# A minibinder for a single-stranded DNA-binding protein

The target is a single-stranded DNA-binding protein from an unclassified Isoptericola.

Target sequence: MNEVSITVGGFVGTKPTLNRSPNGVEWTTFRVASTRRVRDPRNGEWSDGQTLWFTVKSFRAGARNVAESLSQGDPVVVAGRLSTEEWVDKEGKDRWQLVIDANAVGPDATRGLARFTRVVDRADREADPEAGREPDRDAEREDLPEAADPWADPGARTPGADEEAEEPVPVGG

Starting minibinder: GSSEEEKAERFFRKFQRRMEEIARAARRLARQGASAAEIQKEMQKMLQEIFREFQAEGLPELFRKYFGIDIRIRQ

This is the structural model for those sequences.
Amino acid sequence: MNEVSITVGGFVGTKPTLNRSPNGVEWTTFRVASTRRVRDPRNGEWSDGQTLWFTVKSFRAGARNVAESLSQGDPVVVAGRLSTEEWVDKEGKDRWQLVIDANAVGPDATRGLARFTRVVDRADREADPEAGREPDRDAEREDLPEAADPWADPGARTPGADEEAEEPVPVGG
Amino acid sequence: GSSEEEKAERFFRKFQRRMEEIARAARRLARQGASAAEIQKEMQKMLQEIFREFQAEGLPELFRKYFGIDIRIRQ
């Protein structure tokens, strides 16, 4: 069976949330905004146009890494399988969203600096003891989220269970 | 120029409408008792049909250009 795959560059719109099922399966969810840039013909300045929102689900090995590596507002690239989900919101209205079942998630280094810390288990450390010696990234406090994000409180629910807002305000680019 | 921007806007609206149609179809299948796996398979089939149509019209190039989104059908 053929699949529809997608690669999206955008910004992390909600704090990535690590979930665990009762049988121990982990996955991370977050939302990504892909916003069209438009040029104002009156003054030549760039502004934001239409935004497409995607709910990203990262299963399998690395779900915890994704949740620990990304923060709201981060520039991101996501690759995976495209699908849709539907639910009925609290008002009884049918809602839908675009979903990416991710096989790769990474910071978009064309938009800023990123530091990588290798995750090494005990077997790998014994085989290559130098692999974990690189300096870790500098730990700086994350800035507080901007107050204008209308989806700032999705709670612990998956994005597929949340009421979808039509045009969320992305972190400025 | 501006005619490409109008084309991209029409493509954006068409894409949203077609994705909404797929979501409604998925809900109908769920109400009929289809499993999650069956629904996912049917949604992927509908997505492939829509993207083949868009490829024939040259529309995915506009999506990549104006949104930075690349969509492909994988075998």

All structures and binding effects described here are predictions from computer-built interfaces, not measurements.

## The binder's strand and helices

In the binder's strand, I69 rests against the target's I6, V8 and F54, and I71 against I6. Would you expect I69L/I71L to loosen the binder's hold? Yes, the predicted hold loosens, and no reliable bound arrangement emerges. Leucine is also hydrophobic but branches farther from the backbone, so shape may matter at one or both positions. The starting design remains the current lead.

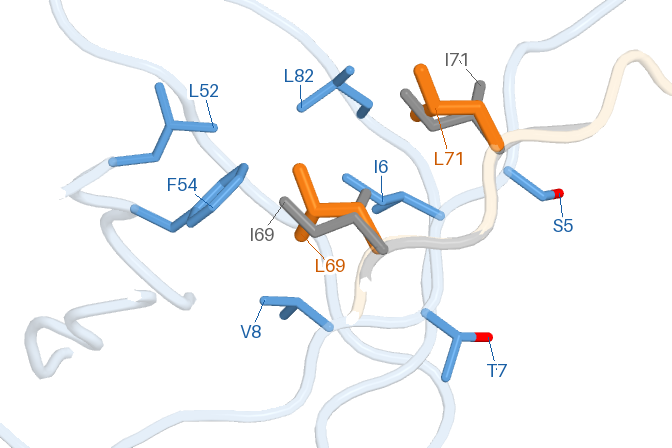
I69L/I71L near the target's I6, V8 and F54, with old side chains in gray, new ones in orange and target residues in blue. Here and below, any dashes link polar atoms that lie close in one sampled model; only those that persist from model to model count as bonds in the text.

M43, in the binder's second helix, lies against the target's T84. What consequence does M43K have for binding? Predicted binding becomes much stronger. K43 hydrogen-bonds to the T84 backbone and forms a salt bridge with the target's E86. Lysine keeps a long, flexible chain and adds a positive tip, which probably explains the gain, even though the binder's E9 loses its salt bridge to the target's R36. This mutant becomes the current lead.

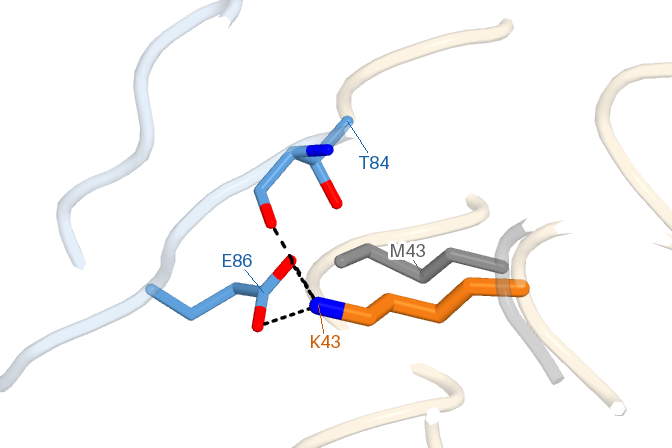
M43K beside the target's T84 and E86.

F15, in the binder's first helix, sits on the target's L52 and L98. Would F15S/I69M, which also replaces the isoleucine facing I6, V8 and F54, help or hurt? It is predicted to hurt. S15 makes no lasting contact, while M69 keeps V8 and F54 but trades I6 for L52. Lost hydrophobic packing is a likely cause, though either mutation could be responsible.

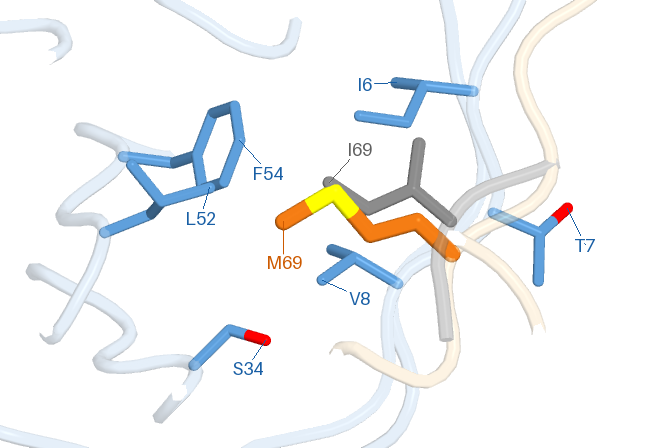
I69M among the target's I6, V8, L52 and F54.

## Along the target's N-terminal strand

The binder's D70 makes a backbone hydrogen bond with the target's T7. What's the verdict on D70V? Neutral, with predicted binding essentially unchanged. V70 makes the same bond, which needs no particular side chain, and that probably explains the tolerance. The current lead keeps D70.

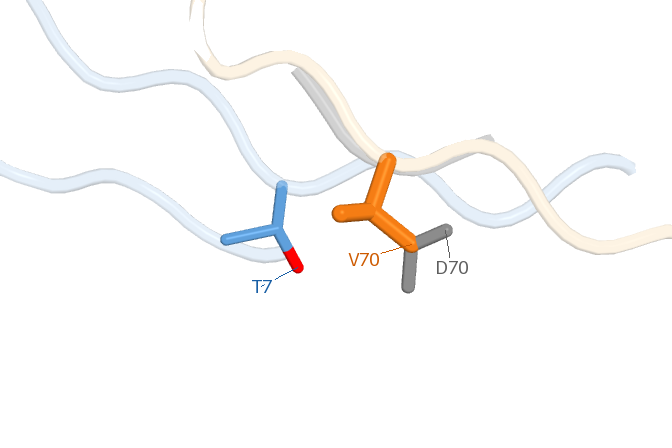
D70V next to the target's T7.

Q44, in the second helix, hydrogen-bonds to the backbone of the target's L82, while the strand's I73 only grazes the target's E3. Is binding impaired by Q44M/I73H? Yes, in the prediction it is. H73 gains contact with V4, but M44 merely brushes N2, E3, V4 and L82. Methionine cannot replace glutamine's hydrogen bond, a plausible cost, although the histidine may contribute too.

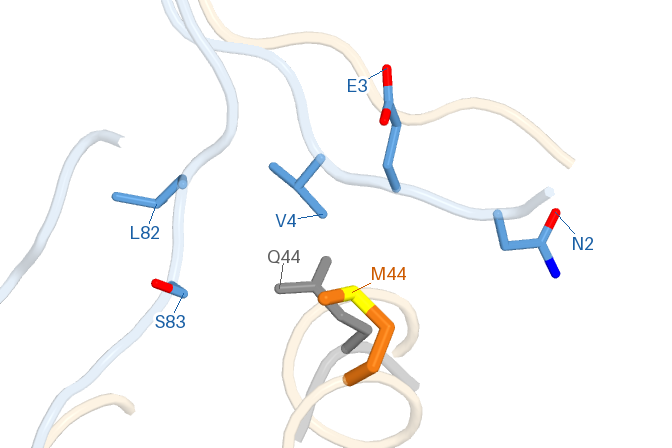
Q44M near the target's N2, E3, V4 and L82.

The binder's Q48 touches the target's N2 and hydrogen-bonds to its backbone, while R74 pairs backbones with E3 and leans on S5. Would you expect Q48E/R74V to loosen the hold? No, the modelled hold is about the same. E48 still hydrogen-bonds to N2, and V74 keeps the backbone pairing while losing S5. The preserved hydrogen bonds seem to be enough, and the current lead stays as it is.

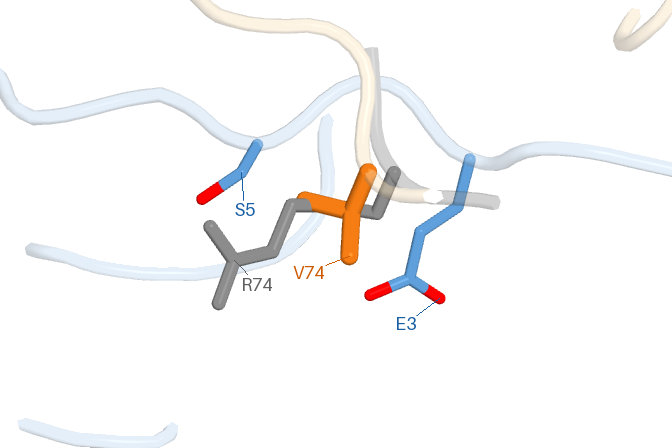
R74V opposite the target's E3 and S5.

Return to the binder's I71, which lies against the target's I6. What does I71D do to binding? Predicted binding becomes much weaker. D71 holds no steady contact, and the binder's Q48 loses its bond to the N2 backbone. A charged group is costly to bury against a hydrocarbon side chain, which probably makes aspartate a poor partner for I6.

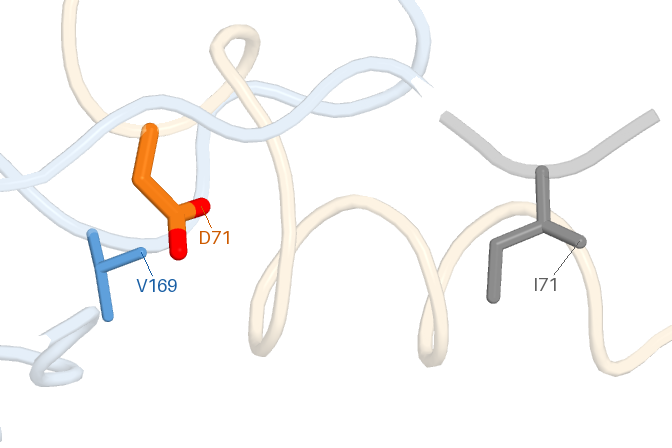
I71D, with the old binder laid onto the new pose and the target's V169 drawn.

## The third helix and its neighbours

M19, in the first helix, touches the target's W96 and L98. F67, in the third, touches S34, R36, Q50 and L52, and its backbone hydrogen-bonds to S34. Would M19T/F67N help or hurt? Neither, really, according to the prediction. T19 retains both partners, and N67 keeps the S34 bond and the R36 contact. The binder's Y66 gains a backbone bond with the target's R37, perhaps offsetting the lost packing. Neither mutation is carried forward.

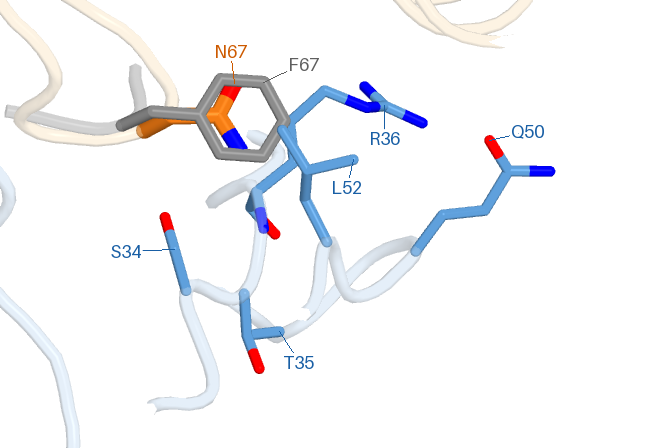
F67N near the target's S34, R36, Q50 and L52.

With F67 still spanning the target's S34, R36, Q50 and L52, and I71 still on I6, what's the verdict on F67M/I71N? Unfavourable, with weaker predicted binding. M67 touches only L52, without the S34 bond, and N71 just skims S5 and I6. A polar group facing I6 would fit the aspartate result, but the losses at 67 could matter as well.

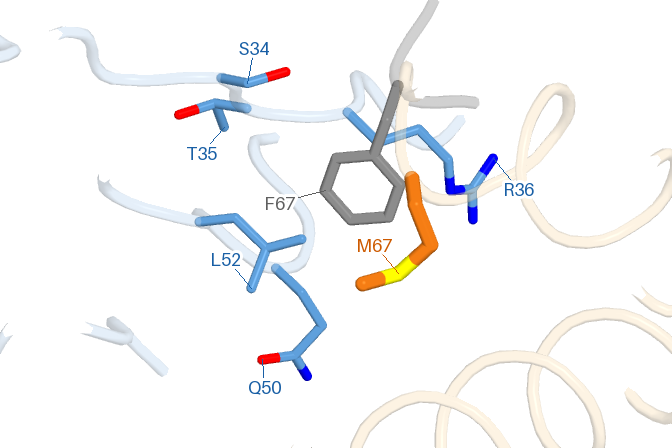
F67M beside the target's S34, R36 and L52.

The first helix's A23 sits against the target's E86 and W96. Is binding impaired by A23L/F67Y, which also adds a hydroxyl to the ring lying over R36 and L52? Yes, it is predicted to be severely impaired. Y67 keeps those two partners and the S34 bond. L23 touches E86 and D94 but leaves W96, and the binder's A26 and F15 lose E86 and L52 respectively. Leucine may be pushing the helix out of place, though tyrosine's share is unknown.

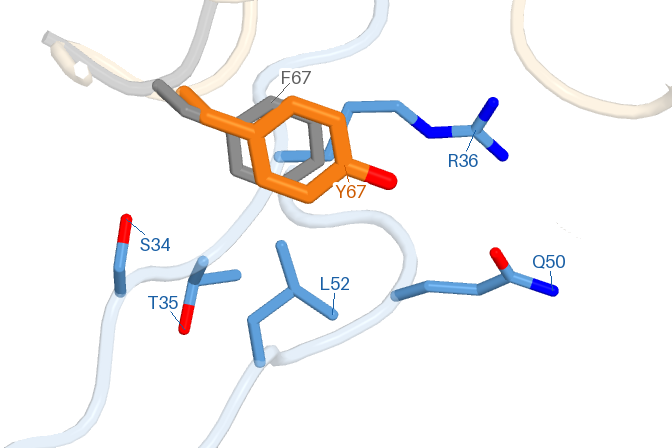
F67Y with the target's S34, R36, Q50 and L52.

The binder's I69 fills the space by the target's I6, V8 and F54. Would you expect I69S to loosen the hold? Yes, the computed hold loosens. S69 reaches only V8, and the binder's F15 slips off L52. Serine is probably too small and polar for this hydrophobic patch. With the leucine and methionine mutants in mind, isoleucine's shape may count as well.

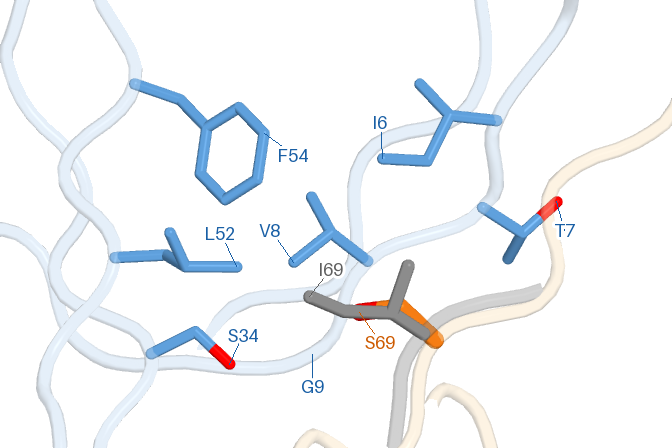
I69S facing the target's I6, V8 and F54.

## The first and second helices

The binder's F15 covers the target's L52 and L98, whereas A36, in the second helix, has no regular target partner. What consequence does F15P/A36L have? Predicted binding becomes far weaker. Neither new residue stays in contact with the target. Proline removes the aromatic ring and tends to break helices, making it the likelier culprit, although an indirect effect of L36 cannot be excluded.

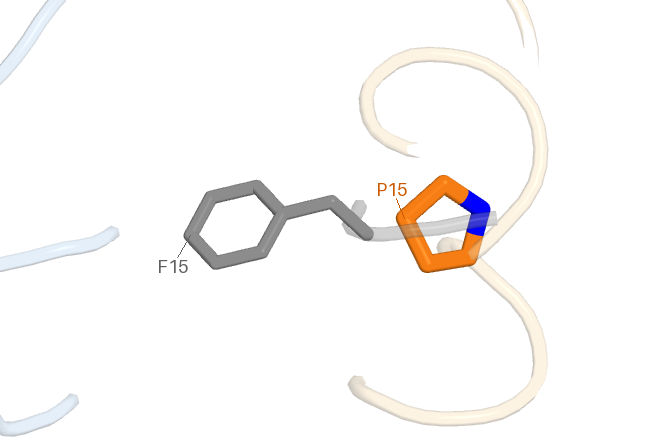
F15P, with the old binder laid onto the new pose and no target residue close enough to be drawn.

Would F15Q on its own, replacing that same ring on L52 and L98, help or hurt? It hurts badly in the prediction. Q15 finds no stable partner, and the binder's L47 shifts from the target's L82 to S83. This single mutation shows that position 15 matters, probably because the target's leucines need a large hydrophobic partner. The contacts do not explain why the mutant containing serine lost less.

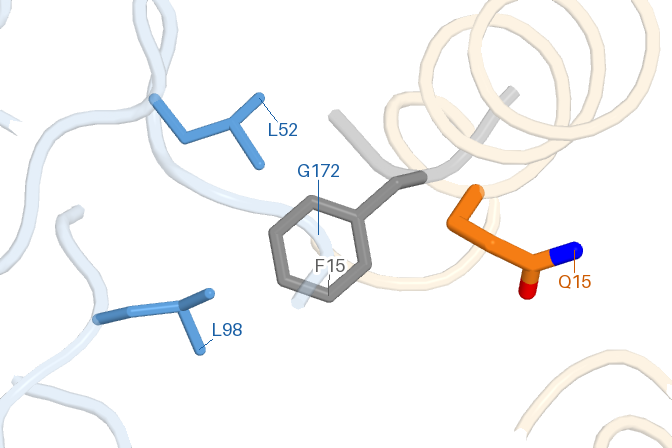
F15Q with the target's L52, L98 and G172.

R27, in the first helix, forms a salt bridge with the target's D94, and I71 still faces I6. What's the verdict on R27L/I71V? Favourable: predicted binding improves. L27 gives up the salt bridge but nestles against the target's E86, W87 and D94, while V71 keeps I6. Broader packing on those loop residues, a better fit in the strand, or both may be responsible. This mutant becomes the current lead.

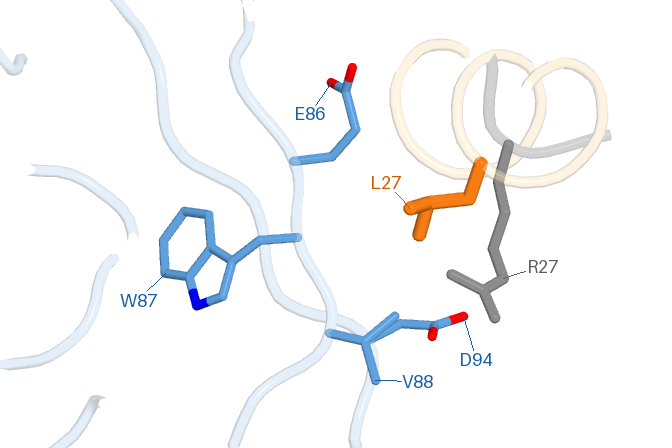
R27L beside the target's E86, W87, V88 and D94.

The second helix's L47 rests on the target's V4 and L82, and M19 on W96 and L98. Is binding impaired by M19V/L47F? Yes, modelled binding is impaired. V19 keeps both partners, while F47 leaves V4 to lie along L82, S83 and T84. Since the similarly shaped threonine appeared at 19 in a neutral mutant, suspicion falls more on the bulky ring at 47, though neither mutation is tested alone.

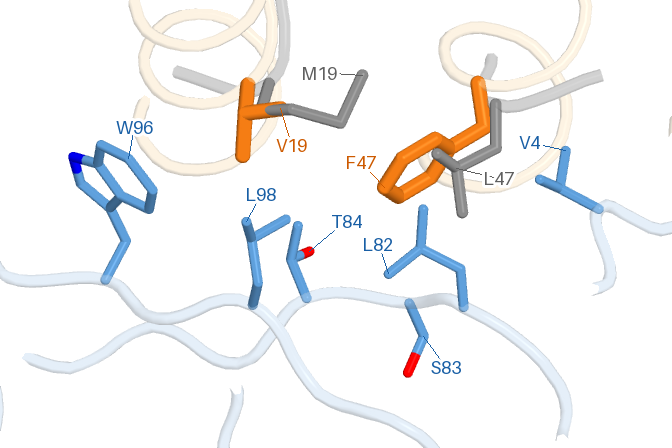
M19V/L47F near the target's V4, L82, T84, W96 and L98.

## The loop, the strand and the face toward W96

G68, in the loop before the binder's strand, makes only glancing contact with the target's T7 and G9, and V71 touches I6. Would you expect G68N/V71A to loosen the hold? No, the predicted hold tightens. N68 forms a backbone hydrogen bond with G9, extending the strand pairing, and A71 still reaches I6. Asparagine can adopt turn shapes that otherwise suit glycine, and a smaller residue at 71 may let the strands settle together. The credit cannot be divided, and both mutations enter the current lead.

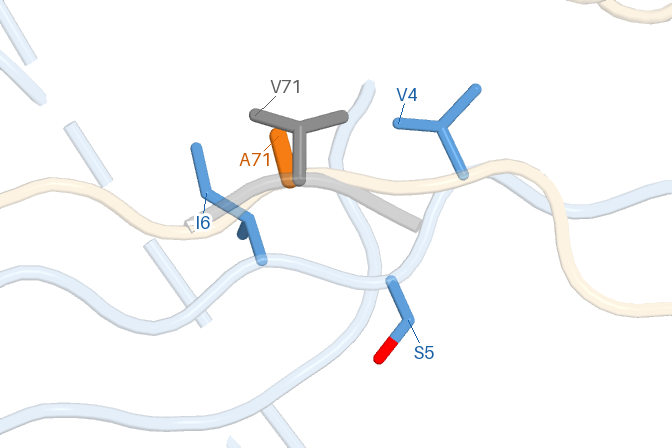
V71A across from the target's V4, S5 and I6.

The binder's A23 lies against the target's E86 and W96, and R72 pairs backbones with S5. What does A23L/R72Y do to binding? Predicted binding becomes much weaker, and the model gives no dependable pose whose contacts could explain it. Both mutants containing L23 fare very poorly, suggesting little room there, but each carries a second mutation.

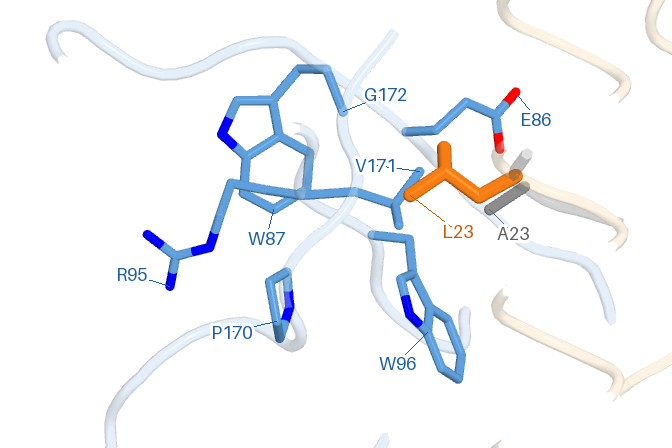
A23L near the target's E86, W87 and W96, with the mutant laid onto the earlier design's pose.

The binder's M19 touches the target's W96 and L98, while K43 bonds to the T84 backbone and pairs with E86. Would M19R/K43Y help or hurt? It is predicted to hurt greatly, with no convincing placement on the target. Tyrosine cannot make lysine's salt bridge, and arginine would bring charge to a hydrophobic surface. Either could explain the loss.

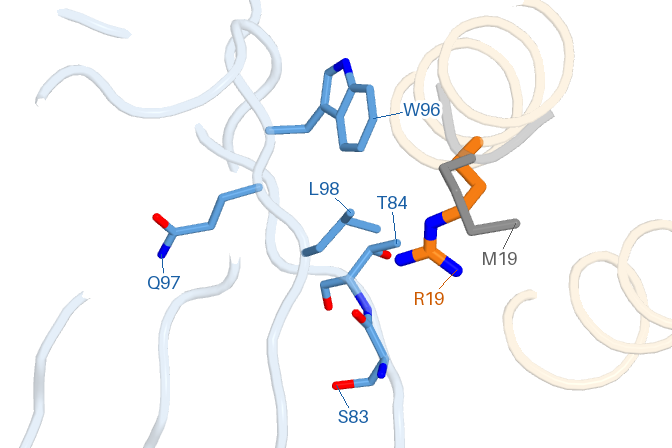
M19R near the target's T84, W96 and L98, with the mutant laid onto the earlier design's pose.

## What this target wants from a binder

The best design carries R27L/M43K/G68N/I71A relative to the start. It has a confidently modelled interface and is predicted to bind much more strongly.

Final sequence: GSSEEEKAERFFRKFQRRMEEIARAALRLARQGASAAEIQKEKQKMLQEIFREFQAEGLPELFRKYFNIDARIRQ

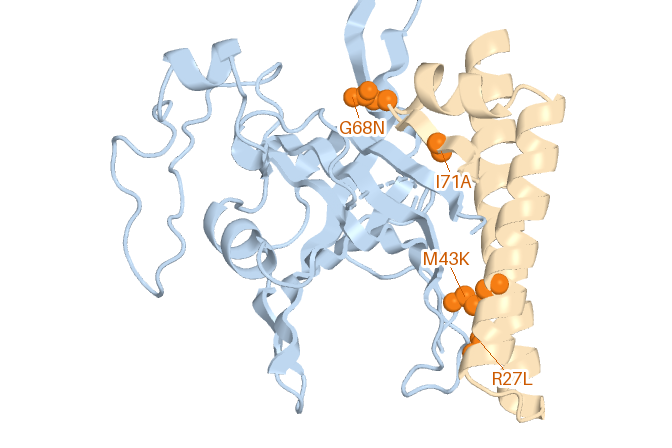
The whole final complex, with the target in pale blue, the binder in pale orange and the side chains that differ from the start as orange spheres.

The predictions favor a binder strand that pairs with the target's N-terminal strand, with binder residues 68, 70, 72 and 74 bonding backbone to backbone with G9, T7, S5 and E3. Side chains at 70 and 74 appear flexible in identity. Those facing the target's I6 are more constrained: the predictions favor isoleucine at 69, which also covers V8 and F54, and a nonpolar residue at 71, where alanine suffices.

On the helices, the clearest preferences are phenylalanine at 15, against the target's L52 and L98, and lysine at 43, reaching the T84 backbone and E86. With less certainty, because they rest on paired mutations, the predictions favor an uncharged residue at 19 against W96 and L98, alanine at 23, leucine at 27 and 47, and asparagine at 68. Position 67 seems to tolerate losing its ring when its backbone bond to S34 survives.

The predictions argue most clearly against polar replacements at 15 and 69 and a negative charge at 71. They also suggest avoiding proline at 15, extra bulk at 23 or 47, and the loss of the positive charge that faces the target's E86.